# Side-chain changes in a minibinder against a DUF6314 protein

Target, the DUF6314 domain-containing protein from Pseudonocardia thermophila: MLSMAAEVSHAARRAFAGLAGDWHLTRTFEPGIGTFTGTATFSPVADDVLHYREEGELQLTDGHRGQAWREYDYRLVGDEIHICFAGTANAGKLLHRLRPGDGATTDVHLCVADTYTGHYDLSALPDRFVVEMDVHGPKKAYSSRTVFTR

Starting design, a minibinder of 69 residues: NKKPSKKLLKKIKKVFGGNIDSILNMKLILKGQTKDSLKKHKDVIDSYFIDISSDKINDIIDEYIKELE

Folding the sequences together gives this model.
């Protein structure tokens, strides 16, 4: 009964609903420069918008520790989830677009000369998901892997 | 635990377009870091400011490192 477009739209709505709520997260960086451990919340602020906030502690390989936080808005747009910056002067600008049809997606964001490639494995929602970020630029090259659980 | 200079604070404010939350986040991330820790961990720090070019973030970090001597 469902068309291809309807199937993709259901997948996006299902993933969007499955993200809502509270998560624990651990982020590791390569090369091995540290970890971040904390909590993240996807709060419904509209029928089609989840406000994302993570906060927690960086633990660096030399033993130093610091607090950090960041925010995004996840917006349901047809068959996609748009991850937009939030809480900054660039609020509303796009980071990545997700198409959750098969439970994983990849997109690329260019910030001046730095390329941020994100891979989102949403196949284990609503219990778990994984985000990998690969970053390359003239003076930097690193990756991170974030595992969200609840 | 050295406060950034007035000159550096002005640069931070300019980079973030005066956005108070971004300025606070940068100041909190820099707080309590040593010169050596900041040098080693620029990429982790940059990861919290993806909406700003890494050249601008790295310049802030480098200037703060100079202030730590």
């Amino acid at each position: 009964m469902l068309s291809m477009a309807a199937e993709v739209s259901h997948a996006a709505r299902r993933a969007f609903a499955g993200l809502a709520g509270d998560w624990h997260l651990t982020r590791t960086f390569e090369p091995g420069i540290g970890t971040f451990t904390g909590t993240a919340t996807f709060s419904p602020v509209a029928d089609d918008v989840l406000h994302y906030r993570e906060e927690g502690e960086l633990q660096l390989t030399d033993g130093h520790r610091g607090q950090a936080w960041r925010e995004y808005d996840y917006r349901l747009v047809g068959d996609e989830i748009h991850i937009c910056f939030a809480g900054t002067a660039n609020a509303g600008k796009l980071l990545h677009r997700l198409r959750p049809g098969d439970g994983a997606t990849t997109d690329v964001h260019l910030c001046v000369a730095d390329t941020y490639t994100g891979h989102y494995d949403l196949s284990a929602l609503p219990d778990r998901f994984v985000v990998e970020m690969d970053v390359h630029g003239p003076k930097k090259a690193y990756s991170s892997r974030t595992v969200f659980t609840r | 635990n050295k406060k950034p200079s007035k000159k550096l604070l002005k640069k931070i404010k300019k980079v973030f377009g005066g956005n108070i939350d971004s300025i606070l986040n940068m100041k909190l991330i820099l707080k309590g870091q040593t010169k050596d820790s900041l040098k080693k961990h620029k990429d982790v720090i940059d990861s919290y400011f993806i909406d700003i070019s890494s050249d601008k973030i790295n310049d802030i970090i480098d200037e703060y490192i100079k202030e730590l001597e």

The site lies mostly on the target's strands, where Phe29, Phe36, Leu58, Trp69, Phe85 and Tyr142 offer nonpolar surface. Target loops add polar groups such as Asp62, His64, Thr88 and Asn90. The binder meets the site mainly through helices 2 and 3 and the loop leading into helix 4.

All structures and outcomes here are computed predictions, not laboratory measurements. Each variant is made from, and compared with, the best design up to that point, called the working design.

## 1. Asp46 to Ser

Changing Asp46 to Ser in helix 3 is predicted to impair binding. The aspartate forms a salt bridge with target Lys140, whereas the serine variant cannot be placed reliably on the target. A short, neutral side chain probably cannot replace that charge pairing, and Asp46 stays.

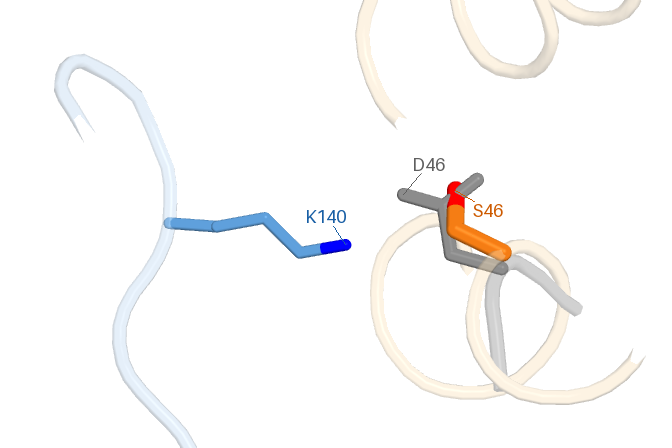
Asp46 to Ser near target Lys140, with the variant laid onto the earlier design's pose, the old side chain gray, the new one orange and the target blue. Here and below, any dashes link polar atoms that lie close in one sampled model; the text counts only contacts that most of the models share.

## 2. Asp43 to Pro

Predicted affinity is about the same when Asp43, in helix 3, changes to Pro. Both residues rest against target Tyr142. Proline also reaches target Ile33, and binder Gln33 gains contact with target His64. The extra contacts bring no clear benefit, so the change is not kept.

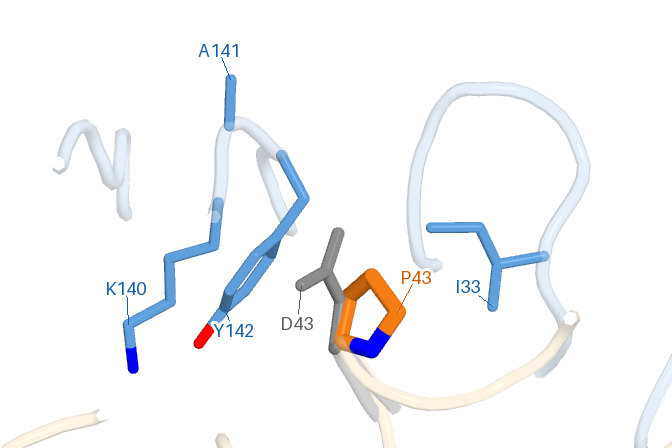
Asp43 to Pro, with target Ile33, Lys140, Ala141 and Tyr142.

## 3. Asp46 to Glu

Asp46 to Glu in helix 3 is predicted to be harmless, with no clear gain. Glutamate is one carbon longer and preserves the salt bridge to target Lys140. Together with the serine result, this suggests that negative charge matters more here than exact length. The working design retains aspartate.

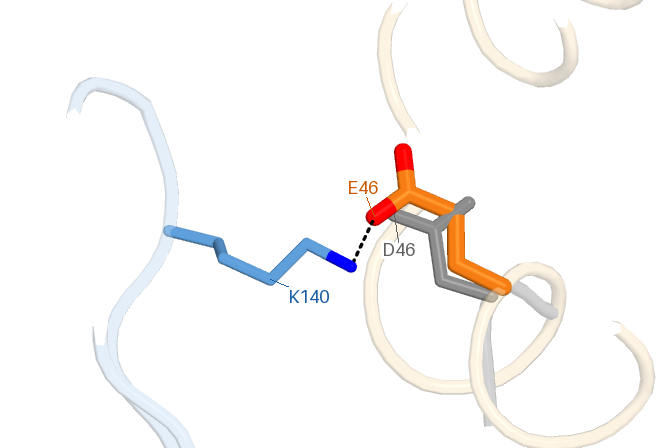
Asp46 to Glu beside target Lys140.

## 4. Ile29 to Val

Ile29 to Val in helix 2 is disfavored by the calculation and is dropped. Isoleucine only grazes target Gln67 and Ala68, yet with valine the binder's placement becomes uncertain. Such light contacts do not explain the result, although the lost methyl group might support the binder's own packing.

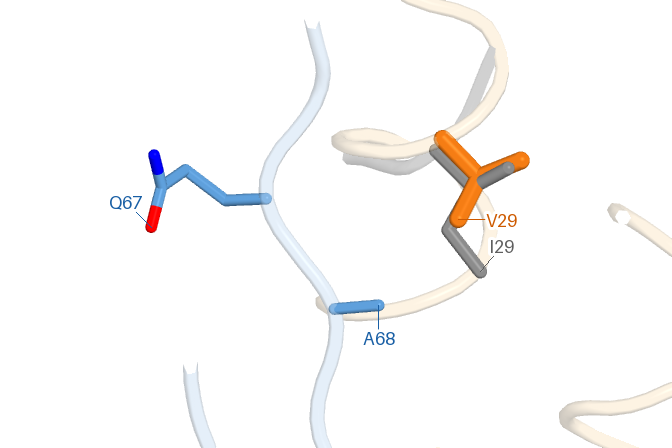
Ile29 to Val, with target Gln67 and Ala68.

## 5. Ser22 to Pro

With Ser22 changed to Pro in helix 2, predicted affinity falls. Serine lies just within reach of target Gly87 and Thr88, and the variant has no dependable bound arrangement. Proline lacks the backbone amide hydrogen and restricts backbone shape, so it may disturb this helix. Ser22 remains.

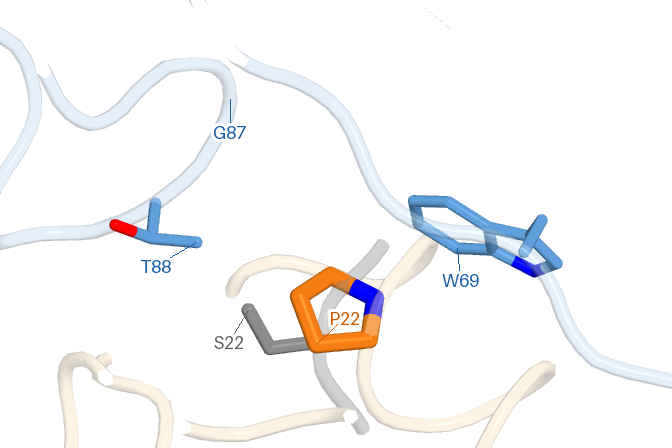
Ser22 to Pro near target Trp69, Gly87 and Thr88.

## 6. Asn19 to Arg

Asn19 to Arg, in the loop before helix 2, is predicted to be very harmful. Asparagine sits against target Thr88 and Ala89, while arginine leaves the binding geometry unresolved. A long, positive side chain may be hard to accommodate beside this target loop. The starting sequence remains the working design.

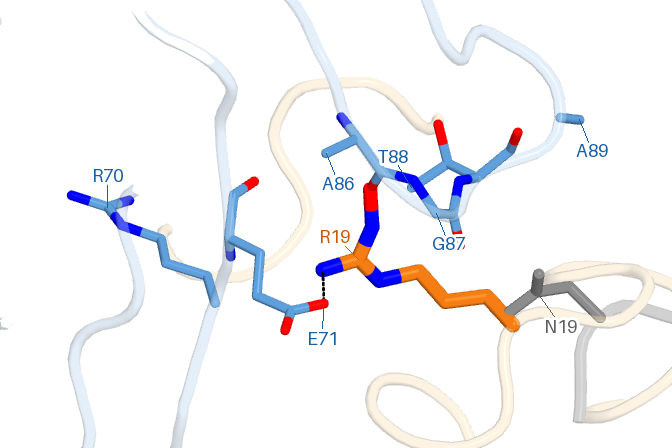
Asn19 to Arg, with target Arg70, Glu71 and Ala86 through Ala89.

## 7. Tyr48 to Phe

Tyr48 to Phe in helix 3 is predicted to improve binding greatly. The tyrosine lies among target Phe36, Leu58, Ala68, Trp69 and Arg70 and forms a hydrogen bond to target Arg27. Phenylalanine keeps that packing and loses the bond.

The residues differ only by a hydroxyl group. In these largely nonpolar surroundings, burying it may cost more than its hydrogen bond repays, or the ring may settle better without it. Phe48 enters the working design.

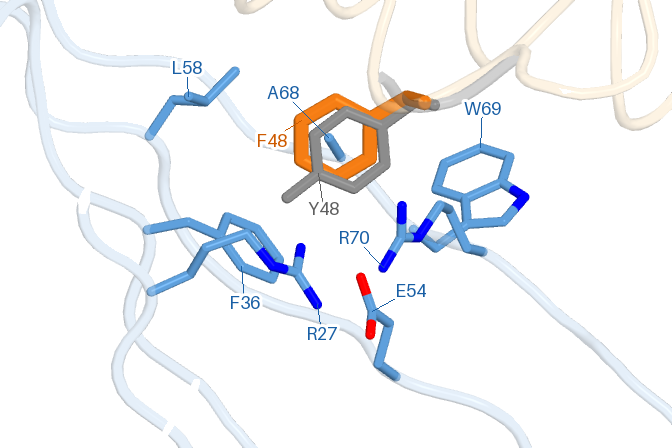
Tyr48 to Phe among target Arg27, Phe36, Glu54, Leu58, Ala68, Trp69 and Arg70.

## 8. Lys13 to Phe

Changing Lys13 to Phe in helix 1 leaves predicted affinity essentially level. Neither side chain makes lasting contact with the target, which probably explains why such different chemistry is tolerated. Binder Asp55 picks up a contact with target Lys139 to no evident effect, and Lys13 is retained.

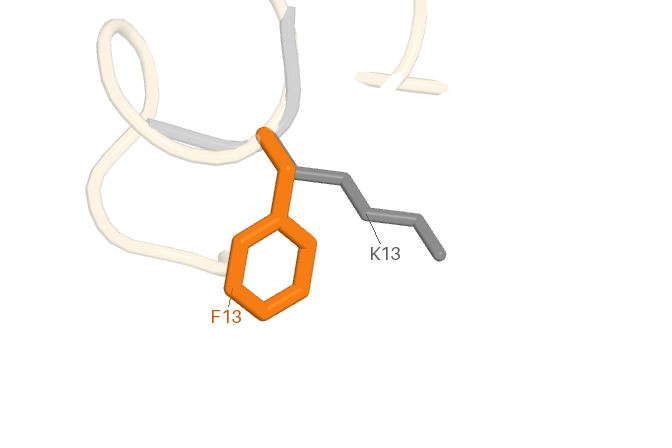
Lys13 to Phe, with no target residue close enough to be drawn.

## 9. Leu28 to Val

Predicted affinity increases when Leu28 in helix 2 becomes Val. Both side chains lie against target Gln67 and Trp69, but in the variant binder Asp21 also packs against that tryptophan and hydrogen-bonds to it. The smaller residue may let helix 2 fit better around the ring. Val28 is carried forward alongside Phe48.

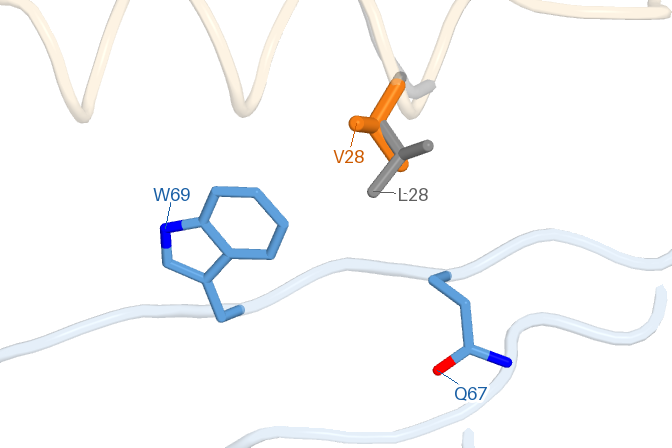
Leu28 to Val beside target Gln67 and Trp69.

## 10. Ile50 to Val

Ile50 to Val, in the loop after helix 3, is neither favored nor disfavored by the calculation. Valine touches target Phe85 and Tyr116 just as isoleucine does, so either branched, nonpolar side chain seems to suit this aromatic patch. The working design keeps Ile50.

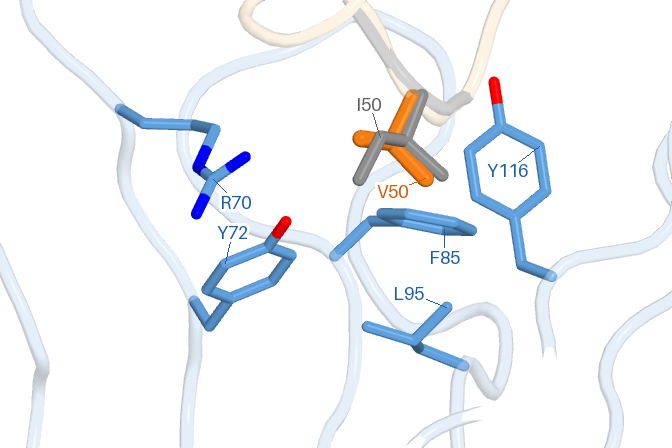
Ile50 to Val, with target Arg70, Tyr72, Phe85, Leu95 and Tyr116.

## 11. Asn25 to Gln

In helix 2, Asn25 to Gln makes little difference to predicted affinity. Either amide lies against target Trp69 and hydrogen-bonds to its backbone. Glutamine also reaches target Ala68, while binder Ile29 loses contact with that residue. This looks like an even trade, and the change is not adopted.

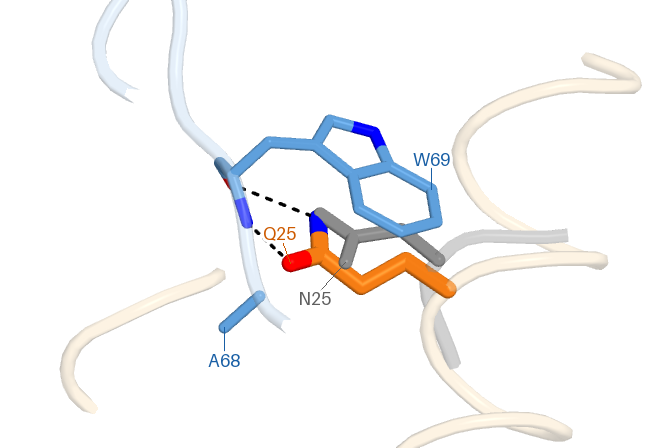
Asn25 to Gln beside target Ala68 and Trp69.

## 12. Val44 to Tyr

Predicted affinity falls sharply with Val44 changed to Tyr in helix 3. Valine contacts target Phe29, Ile33 and Leu58. Tyrosine keeps these partners, adds target Leu60 and hydrogen-bonds to the backbone of target Thr35 and Phe36.

However, binder Lys40 and His41 both lose hydrogen bonds to target Thr61. The bulky ring may shift the helix, so that more local contact comes with a poorer overall fit. Val44 stays.

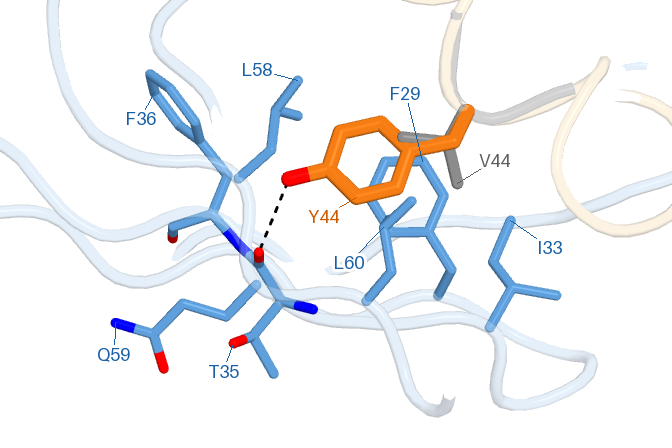
Val44 to Tyr among target Phe29, Ile33, Thr35, Phe36 and Leu58 through Leu60.

## 13. Gln33 to Arg

Gln33 to Arg, in the loop between helices 2 and 3, is predicted to be helpful. Glutamine simply rests on target His64. Arginine contacts target Leu60 as well, hydrogen-bonds to the backbone of target Leu58 and His64, and forms a salt bridge with target Asp62. Nearby, the backbones of binder Lys31 and Thr34 gain hydrogen bonds to target His64 and Asp62, respectively.

In exchange, binder Lys40 loses its bond to target Thr61, and binder His41 and Val44 lose contacts with target Ile33. Arginine's reach, charge and hydrogen-bond donors appear to outweigh these losses. Arg33 joins the working design.

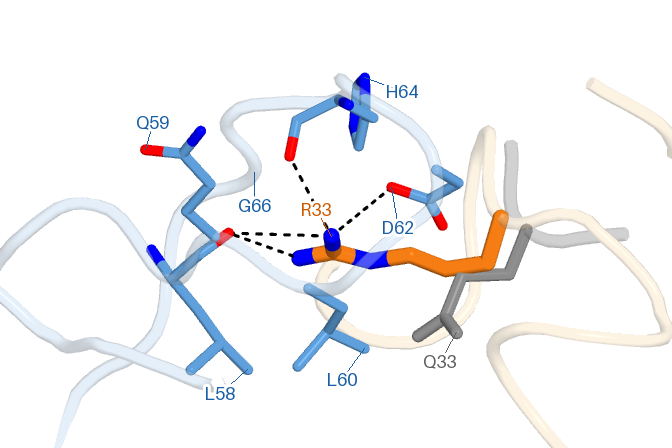
Gln33 to Arg, with target Leu58, Gln59, Leu60, Asp62, His64 and Gly66.

## 14. Ser53 to Leu

Ser53 to Leu, in the loop before helix 4, is strongly disfavored by the calculation. Serine sits against target Val112, whereas the larger leucine only brushes target Cys111 and Val112. Binder Ser54 gains a hydrogen bond to target Lys140.

Farther away, binder Lys31 loses its bond to target His64, and binder Arg33 loses its links to target Leu58 and Asp62. The added bulk may shift the binder enough to disturb that other loop. Ser53 is kept.

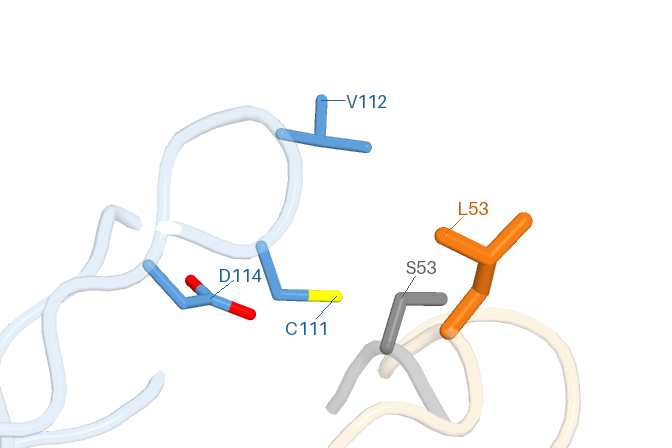
Ser53 to Leu near target Cys111, Val112 and Asp114.

## 15. Phe48 to Arg

Changing Phe48 to Arg in helix 3 is predicted to impair binding severely. In the working design, the ring nestles among target Phe36, Leu58, Ala68 and Arg70, but no trustworthy arrangement emerges for the variant. A positive charge is probably ill suited to this mostly nonpolar spot, especially beside target Arg70. Phe48 remains.

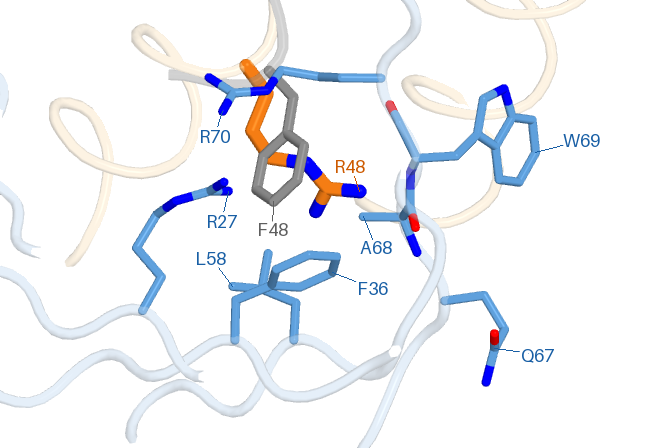
Phe48 to Arg, laid onto the earlier design's pose, with target Arg27, Phe36, Leu58 and Gln67 through Arg70.

## 16. Arg33 to Ser

Predicted affinity decreases steeply when the binder's loop residue Arg33 changes to Ser. Serine makes only marginal contact with target Leu60 and has none of arginine's hydrogen bonds or its salt bridge. The backbone bonds from binder Lys31 and Thr34 to target His64 and Asp62 also disappear, suggesting that arginine holds the surrounding loop against the target. The change is discarded.

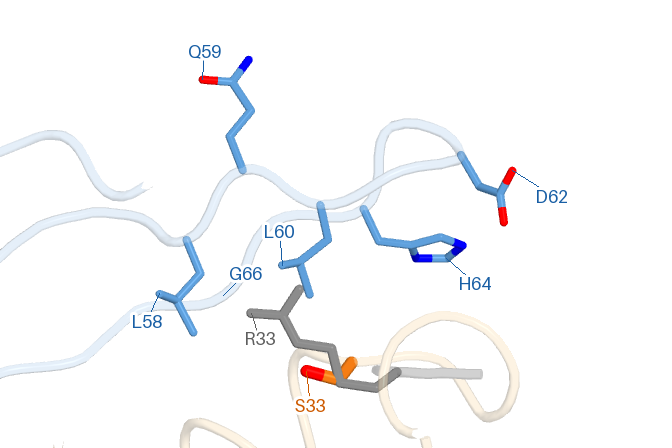
Arg33 to Ser, with target Leu58, Gln59, Leu60, Asp62, His64 and Gly66.

## 17. Asp51 to Asn

Asp51 to Asn, in the loop after helix 3, is predicted to be highly harmful. Aspartate lies against target Phe85, Thr88 and Asn90 and hydrogen-bonds to the latter two. Asparagine retains much of this, but loses the side-chain bond to Asn90 and the packing against Thr88.

Elsewhere, binder Phe48 gains contact with target Trp69, and binder Asp55 forms a salt bridge with target Lys139. Binder Lys31 loses its bond to target His64, and binder Arg33 loses contact with target Leu58 and Leu60. Replacing a charged acceptor with a neutral amide may weaken an anchor that helps position the whole binder. Asp51 stays.

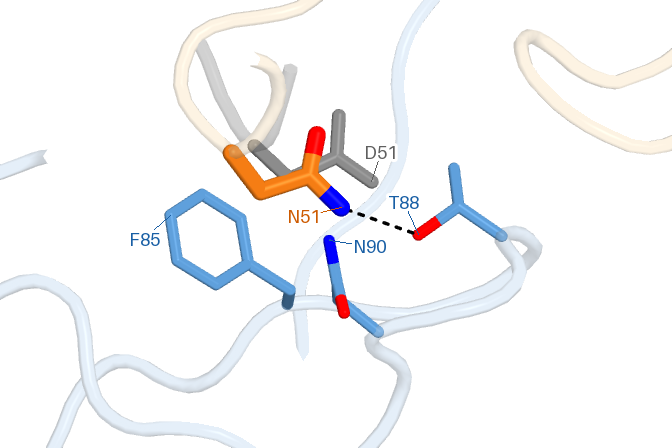
Asp51 to Asn beside target Phe85, Thr88 and Asn90.

## The final design

The best design overall combines Tyr48 to Phe, Leu28 to Val and Gln33 to Arg. Its predicted binding is far better than that of the starting design, and its interface is modelled with confidence.

Final sequence: NKKPSKKLLKKIKKVFGGNIDSILNMKVILKGRTKDSLKKHKDVIDSFFIDISSDKINDIIDEYIKELE

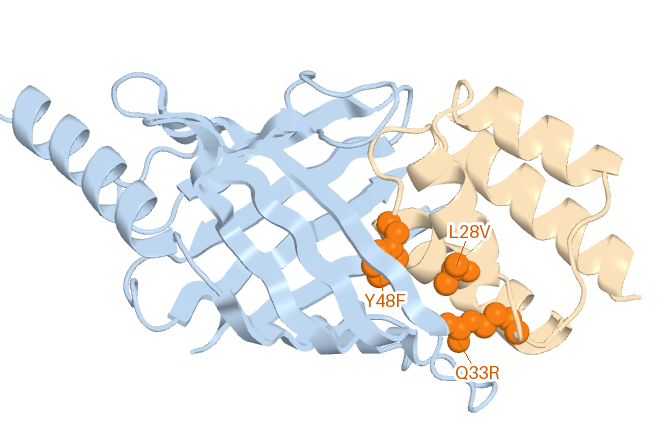
The whole final complex, with the target pale blue, the binder pale orange and the side chains that differ from the start as orange spheres.

## What this target wants from a binder

On binder helix 3, the predictions favor nonpolar side chains that fit the patch around target Phe29, Phe36 and Leu58: a plain aromatic ring at position 48 and compact valine at 44. On helix 2, they favor valine over leucine at 28, beside target Trp69, but isoleucine over valine at 29. Either amide serves at binder position 25, as does isoleucine or valine at 50.

Around this center, the predictions favor well-matched polar anchors. Binder Arg33 engages target Asp62 and nearby backbone, binder Asp51 bonds to target Thr88 and Asn90, and either acidic residue at binder position 46 pairs with target Lys140.

The calculations argue against bulky replacements in the binder such as Arg19, Tyr44 and Leu53, a positive charge at 48 and proline at 22. They also disfavor trimming position 33 or 46 to serine and neutralizing 51. Added contacts alone are a poor guide, so each change is best judged by its predicted effect on the whole interface.